Student: What stands out at this site is a single aspartate on a strand, with a run of hydrophobic residues right after it. The protein is a putative pre-16S rRNA nuclease from unclassified Acidobacteriota, and the binder is a nanobody. Here are the two chains, each numbered sequentially from its first residue.
Target sequence: MSRILAVDWGERRIGLAVSDETRTLARPLPTLHVKGVREGQAGVAAQVVAQGAVRVVLGRPLHMDGRSSALEEKVTAFAAALARRLPSVDLVFWDERLTSVEAASMLRERGERVGRNKGRLDQVAAALLLQSYLDAGCP
Starting nanobody: QVQLVESGGGLVQAEGSLRLSCLVSGDMSKVIIMGWYRQAPGKQREFVARILRDGEAYYADSVRGRFTISKDNSKKTLYLQMGSLQPEDTAVYYCRLLRSNNYWGQGTQVTVSS

This is the structural model for those sequences.
Amino acid sequence: MSRILAVDWGERRIGLAVSDETRTLARPLPTLHVKGVREGQAGVAAQVVAQGAVRVVLGRPLHMDGRSSALEEKVTAFAAALARRLPSVDLVFWDERLTSVEAASMLRERGERVGRNKGRLDQVAAALLLQSYLDAGCP
Amino acid sequence: QVQLVESGGGLVQAEGSLRLSCLVSGDMSKVIIMGWYRQAPGKQREFVARILRDGEAYYADSVRGRFTISKDNSKKTLYLQMGSLQPEDTAVYYCRLLRSNNYWGQGTQVTVSS
């Protein structure tokens, strides 16, 4: 099987995680710190190629009640741009409503300070997003 | 809200052909990708074909040269023309549309007998 890369998109920080080739376990990748949209698109595309991923899972930043967030339009625009850069790579949206909360909770349980570890939070959130997608059977 | 309804599946002999249709109800503006996926019994759902907004099409290696994806925006319909069908193509075929969300159809069964 082939690897899947998850993207927890943000305007200045982009969380990343990648699966193994059996699509069983997600592991985080270093967070991308970007100055603008084009740098983010190029950086994610480079990681997709470097990891040999054939599918990208994008988090949907919905409100906890399921309503669209203010970021949804920006994530959709990012997805469209990524599809043009990587036309042979599959794109999927996946629900991320709880991943940042879960990531922060997991870091606190391990004694880590969330406010000073935003990169670690992004990494954990991206890994949780991907793991939930893998556990659901990669729909 | 977008809904997808597949049709055109059925039983066909090896080397035969089928044409699947996927009718889209609802707003198609800002569609990024439309595509077909399939799931054989006991296997994970796999990519078959996709078509981008500009009409560029991409295929899984296993179906390249045998299947053709197309769309008719005026009829809000996505097609999959399947030729040279083999028993390995037996699966439930799902239509998929990527916009602001994932939209999946309920699937149509294709069974290829030897």
How does the nanobody deal with that aspartate?

Tutor: It surrounds target Asp90 with polar and positive groups. In the starting model, binder Arg50 (CDR2) and Arg96 (CDR3) form salt bridges with it, and framework Tyr37 adds a hydrogen bond. Next to it, binder Leu98 packs on target Leu91 and Phe93. CDR2 faces the loop around target Pro87 and Ser88, while CDR3 also reaches target Arg60. All of these structures, and every outcome we discuss, are computed from modelled complexes; none is measured. The starting nanobody is our first reference.

Student: Take Asn102, near the end of CDR3. What does N102H do, putting an imidazole ring in place of a small amide?

Tutor: Predicted binding is strongly reduced, so the reference stays. Asn102 packs on target Val92, and its side chain hydrogen-bonds to the backbone of Phe93. With His102 the model no longer settles on a confident placement, so there are no new contacts to compare. Histidine is also polar, so its bulkier ring may be what fits poorly.

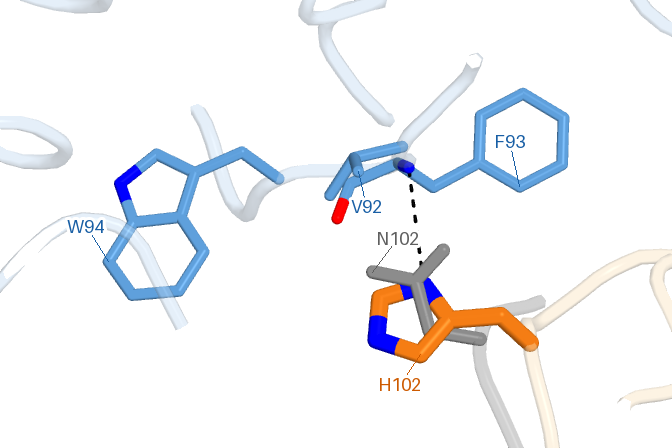
N102H, with the old side chain in gray, the new one in orange and target residues Val92, Phe93 and Trp94 in blue. Dashes in these pictures mark polar contacts in a single prediction; only those that persist from model to model count as bonds in the text.

Student: And N102V, which is close to asparagine in size but has no polar group?

Tutor: This mutant also underperforms in silico by a wide margin, and the reference is unchanged. The same contacts with target Val92 and the Phe93 backbone are at stake, and again no reliable pose emerges. Valine's side chain cannot form a hydrogen bond. Taken with N102H, this suggests that the position needs asparagine's small size and its polarity together.

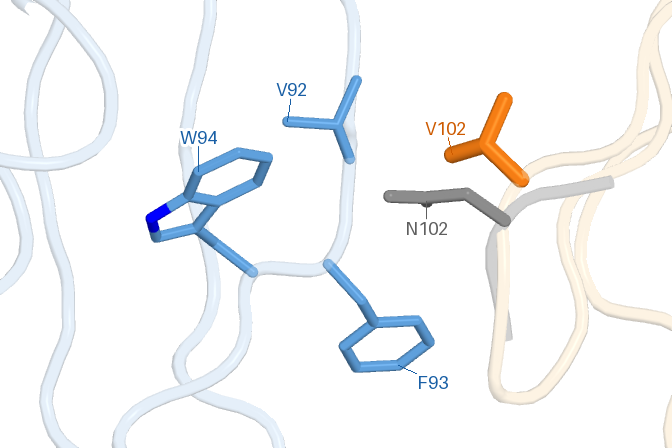
N102V, shown with target residues Val92, Phe93 and Trp94.

Student: Arg99 is also in CDR3. What if its charge is removed with R99I?

Tutor: The predicted effect is strongly negative, and the reference stands. Yet Arg99 makes only glancing contact with target Thr76 and Phe93, and the Ile99 model gives no trustworthy pose to inspect. The contacts don't explain so large a drop.

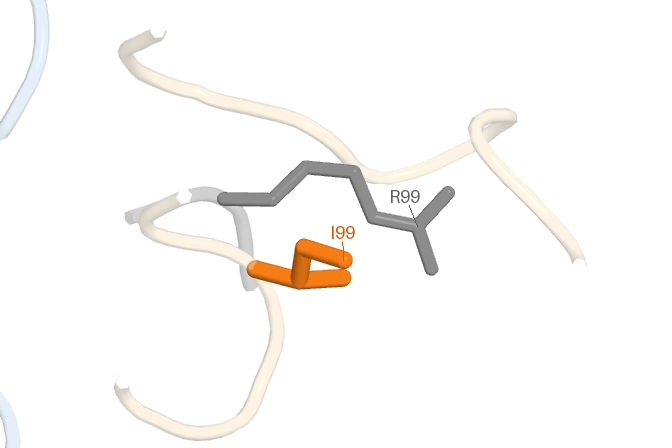
R99I, where no target residue lies close enough to be drawn.

Student: Moving to CDR2, what about Y58H, one aromatic ring for a smaller, more polar one?

Tutor: Predicted affinity is higher, and this mutant becomes the reference. Tyr58 packs on target Pro87 and Ser88; His58 keeps only Pro87. The gains lie elsewhere: the Arg50 side chain now hydrogen-bonds to the backbone of target Ala83 and Leu86, and Leu52 packs on target Arg84. Perhaps the smaller ring lets the neighbouring CDR2 residues sit closer to the target.

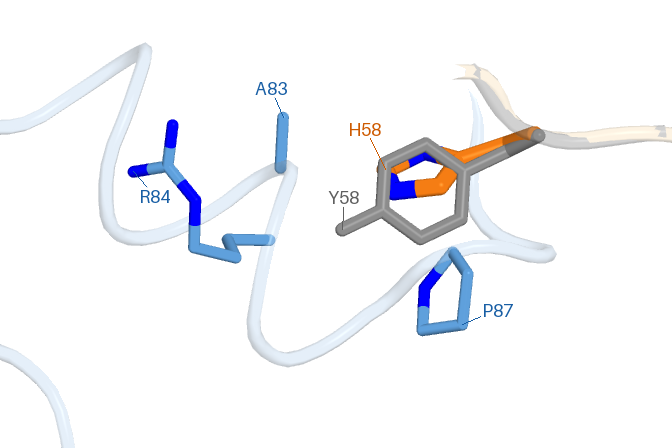
Y58H, with the earlier binder laid onto the new pose and target residues Ala83, Arg84 and Pro87 drawn.

Student: With His58 in place, consider L98F in CDR3, an aliphatic side chain exchanged for an aromatic one.

Tutor: The substitution is predicted to stabilize the complex, and it is carried forward. In the reference, Leu98 packs on target Phe93 alone, whereas Phe98 covers Ala79, Leu91, Val92 and Phe93. Its larger hydrophobic surface probably suits this greasy patch. Around it, Ser100 gains a hydrogen bond to target Glu72, Phe47 reaches Ser88 and His58 reaches Ala83, while Ile32 lets go of Ala80.

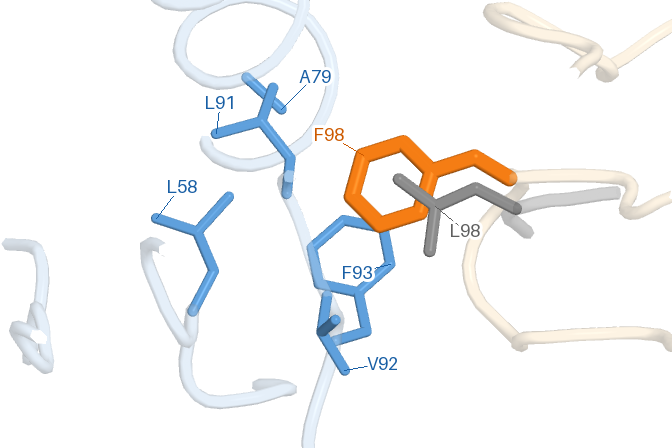
L98F, shown with target residues Leu58, Ala79, Leu91, Val92 and Phe93.

Student: Ser100 is two residues further along CDR3. What happens with S100D, which brings in a negative charge?

Tutor: Predicted binding is reduced, so the reference keeps Ser100. That serine hydrogen-bonds to target Arg60 through its backbone, and also bonds to and packs on target Glu72. Asp100 retains the backbone bond to Arg60 but loses Glu72 and packs on Met64 instead. A likely reason is repulsion between two acidic side chains.

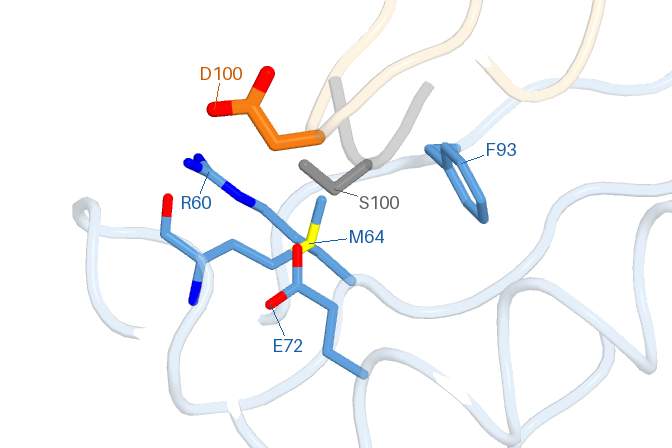
S100D, shown with target residues Arg60, Met64, Glu72 and Phe93.

Student: Back at position 98, how does F98M compare, swapping the ring for a flexible hydrophobic chain?

Tutor: Predicted binding is essentially unchanged, and the reference retains Phe98. Met98 still packs on target Leu91, Val92 and Phe93, giving up only Ala79, while binder Ile32 picks up a contact with Phe93. Both side chains are large and hydrophobic, which may be what matters most here.

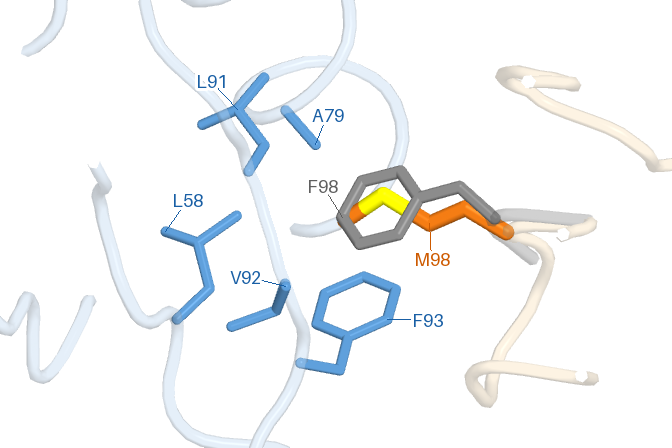
F98M, shown with target residues Leu58, Ala79, Leu91, Val92 and Phe93.

Student: Leu52 sits in CDR2. What does L52Y do, adding both a ring and a hydroxyl?

Tutor: It is predicted to destabilize the complex badly, and the reference is kept. That is surprising at first, because Leu52 packs only on target Arg84, while Tyr52 packs on Ala83 and Arg84 and hydrogen-bonds to the Ala83 backbone. Ile32 and Ile33 also gain Ala80. Against that, Phe47 loses Asp90, Glu56 loses Arg84 and His58 loses Ala83. The bulkier side chain may disturb its neighbours, though the contacts don't fully account for the size of the drop.

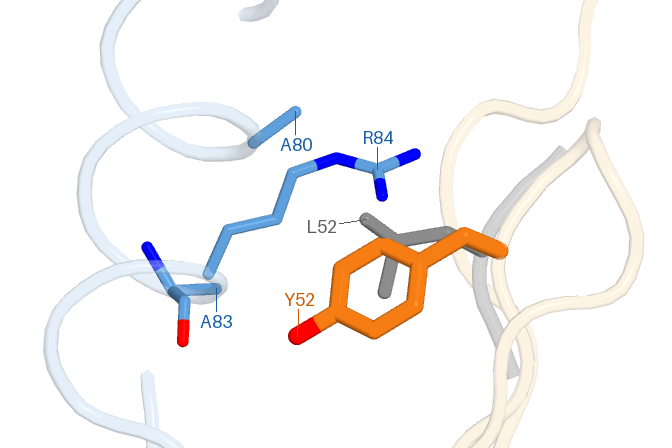
L52Y, shown with target residues Ala80, Ala83 and Arg84.

Student: Asp54 is in the same loop. What about D54W, a large aromatic in place of an acid?

Tutor: In silico, this mutant falls far below the reference, which stays as it is. Asp54 forms a salt bridge with target Arg84. Tryptophan has no charge to offer in return, and the model finds no confident pose for it. Losing that charge pairing is a plausible cause.

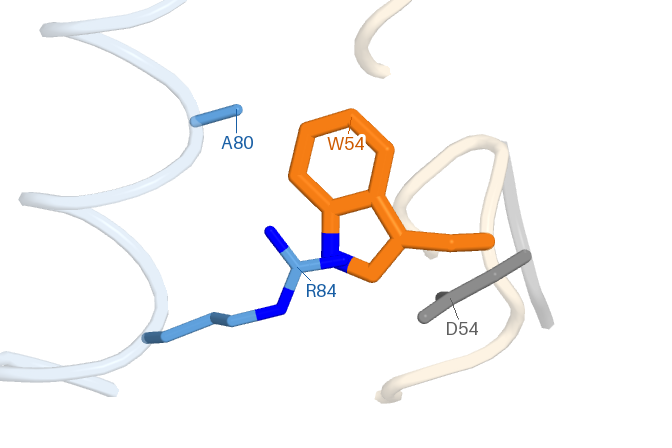
D54W, with the mutant laid onto the earlier design's pose and target residues Ala80 and Arg84 drawn.

Student: Now the same large aromatic at position 100: S100W?

Tutor: Predicted binding is improved, and Trp100 enters the reference. The serine's listed hydrogen bonds to target Arg60 and Glu72 no longer appear. In their place, Trp100 packs across Gly59, Arg60, Pro61, Glu72, Val75 and Phe93. The broad aromatic surface probably more than makes up for the lost polar contacts, and unlike aspartate it brings no negative charge near Glu72.

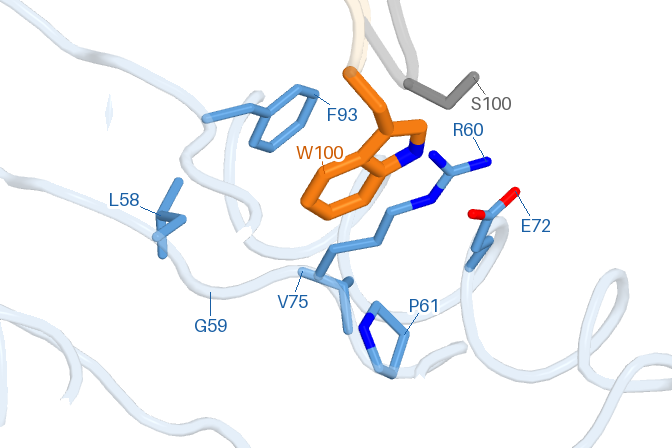
S100W, shown with target residues Leu58, Gly59, Arg60, Pro61, Glu72, Val75 and Phe93.

Student: In CDR1, what does K30G do, removing a whole charged side chain?

Tutor: It makes no real difference to predicted affinity, and the reference keeps Lys30. Neither residue has a steady contact with the target, so this side chain probably plays little part in the interface.

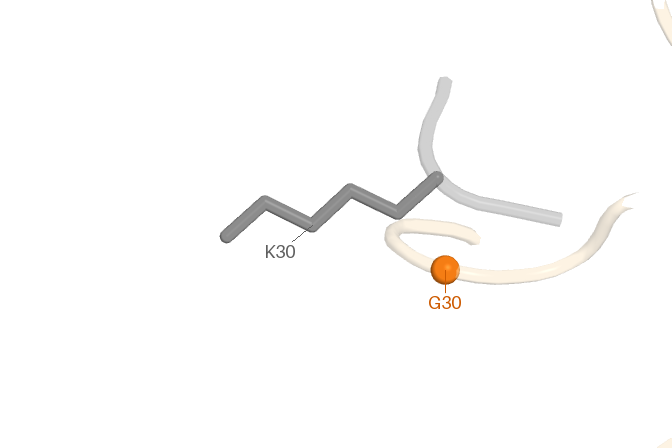
K30G, where no target residue lies close enough to be drawn.

Student: Arg99 could also be changed more gently. Does R99K, which preserves the positive charge, behave differently from R99I?

Tutor: It still underperforms the reference in silico, though by less than the isoleucine mutant did, so Arg99 remains. Both Arg99 and Lys99 only brush target Phe93. Elsewhere, Gln44 loses Met1 and Trp100 loses Gly59. Positive charge alone does not seem to be enough, but the contacts don't show what arginine adds.

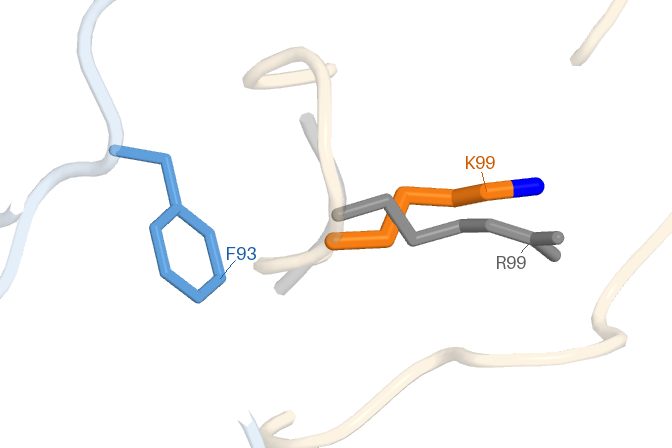
R99K, shown with target residue Phe93.

Student: What about I33F in CDR1, an aliphatic residue replaced by a larger aromatic?

Tutor: The predicted effect is positive, and the mutant becomes the reference. Ile33 only grazes target Ala79, Ala80 and Ala83, while Phe33 packs firmly on Ala83. Neighbouring Ile32 gains Ala79, Ala80 and Phe93. There are losses too: Phe47 gives up Ser88 and Asp90, and Glu56 gives up Arg84. The larger ring may simply fill space that isoleucine leaves beside these small alanines.

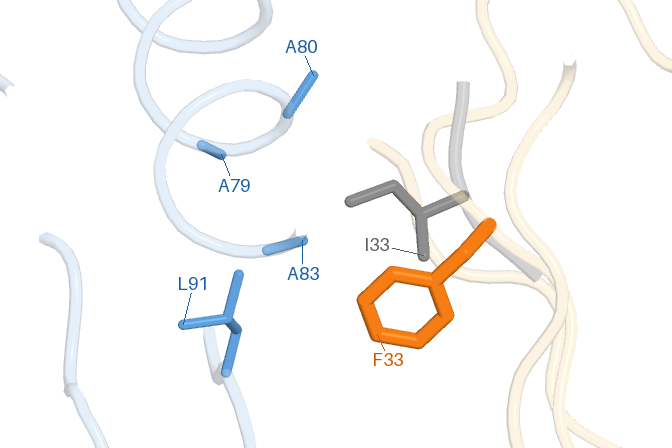
I33F, shown with target residues Ala79, Ala80, Ala83 and Leu91.

Student: That brings us back to Asp90. Does R96K, one positive side chain for another, change anything?

Tutor: Yes, predicted affinity is lower, and the reference keeps Arg96. The listed contacts at this position are identical: a salt bridge with target Asp90 and a side-chain hydrogen bond to the Leu91 backbone. Phe33 even gains Leu91 and Phe47 gains Ser88, although binder Arg45 now sits near the like-charged target Arg55. The contacts don't settle the matter; arginine's greater capacity for hydrogen bonding is one possible reason.

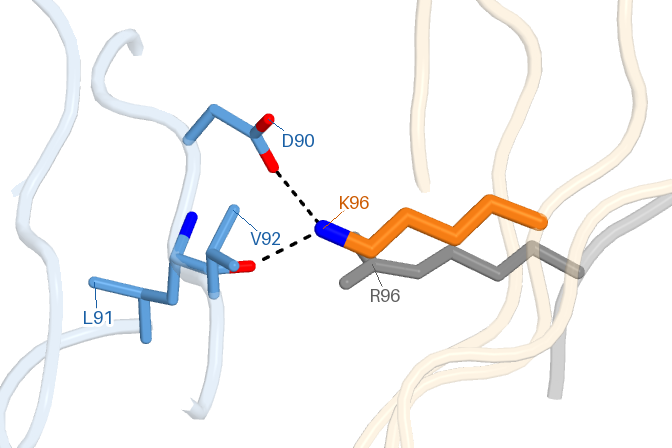
R96K, shown with target residues Asp90, Leu91 and Val92.

Student: And F98Q, which puts a polar amide at position 98?

Tutor: Predicted binding is reduced, so Phe98 stays in the reference. Phe98 packs on target Leu91, Val92 and Phe93; Gln98 barely reaches them, and Phe33 loses Ala83 as well. A polar side chain is probably a poor match for this hydrophobic patch.

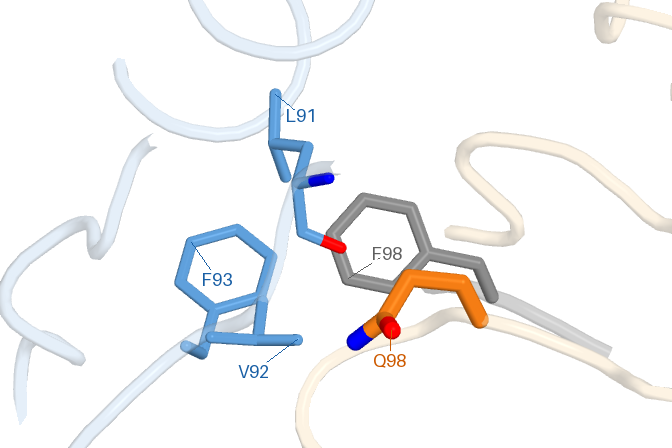
F98Q, shown with target residues Leu91, Val92 and Phe93.

Student: So which design is the overall best, and how does it differ from the start?

Tutor: It is the reference carrying Y58H, L98F, S100W and I33F, and its predicted binding is far better than that of the starting nanobody.
Final nanobody: QVQLVESGGGLVQAEGSLRLSCLVSGDMSKVIFMGWYRQAPGKQREFVARILRDGEAHYADSVRGRFTISKDNSKKTLYLQMGSLQPEDTAVYYCRLFRWNNYWGQGTQVTVSS
In its confident model, Arg96 and Tyr37 hold target Asp90, while Arg50 hydrogen-bonds to the backbone of Ala83, Leu86, Pro87 and Val89. Asp54 and Glu56 both form salt bridges with target Arg84. Trp100 keeps its broad packing and also makes a backbone hydrogen bond to Arg60.

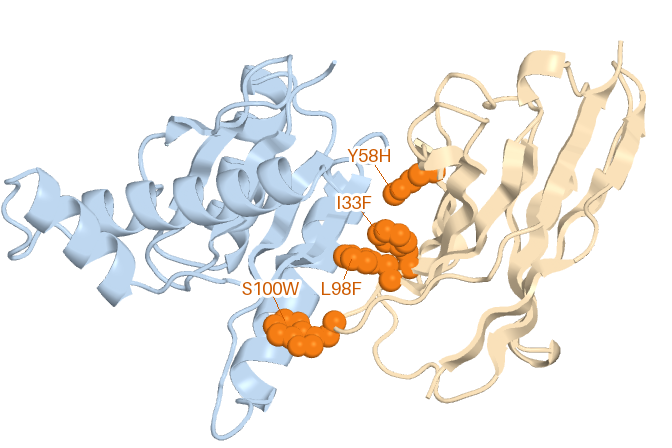
The whole final complex, with the target in pale blue, the binder in pale orange and the side chains that differ from the start as orange spheres.

Student: What, then, does this target want from a binder?

Tutor: The predictions favor a positive side chain facing target Asp90, with arginine preferred to lysine at binder position 96. Beside it, position 98 needs a large hydrophobic residue to cover Leu91, Val92 and Phe93: phenylalanine and methionine score alike, leucine does less well, and polar glutamine should be avoided. Position 100 favors a broad aromatic over serine, and an acid near Glu72 is best avoided. Position 33 favors phenylalanine against the helix alanines.

In CDR2, the predictions favor keeping Asp54 opposite target Arg84, leucine rather than tyrosine at 52, and histidine rather than tyrosine at 58. Asn102 is best left alone, since neither histidine nor valine replaces it. Arg99 also looks worth keeping, though its contacts don't say why. Position 30 seems free to vary, at least to glycine. Tyr37 and Arg50 make prominent contacts but were never varied, so their importance is inferred from the model alone.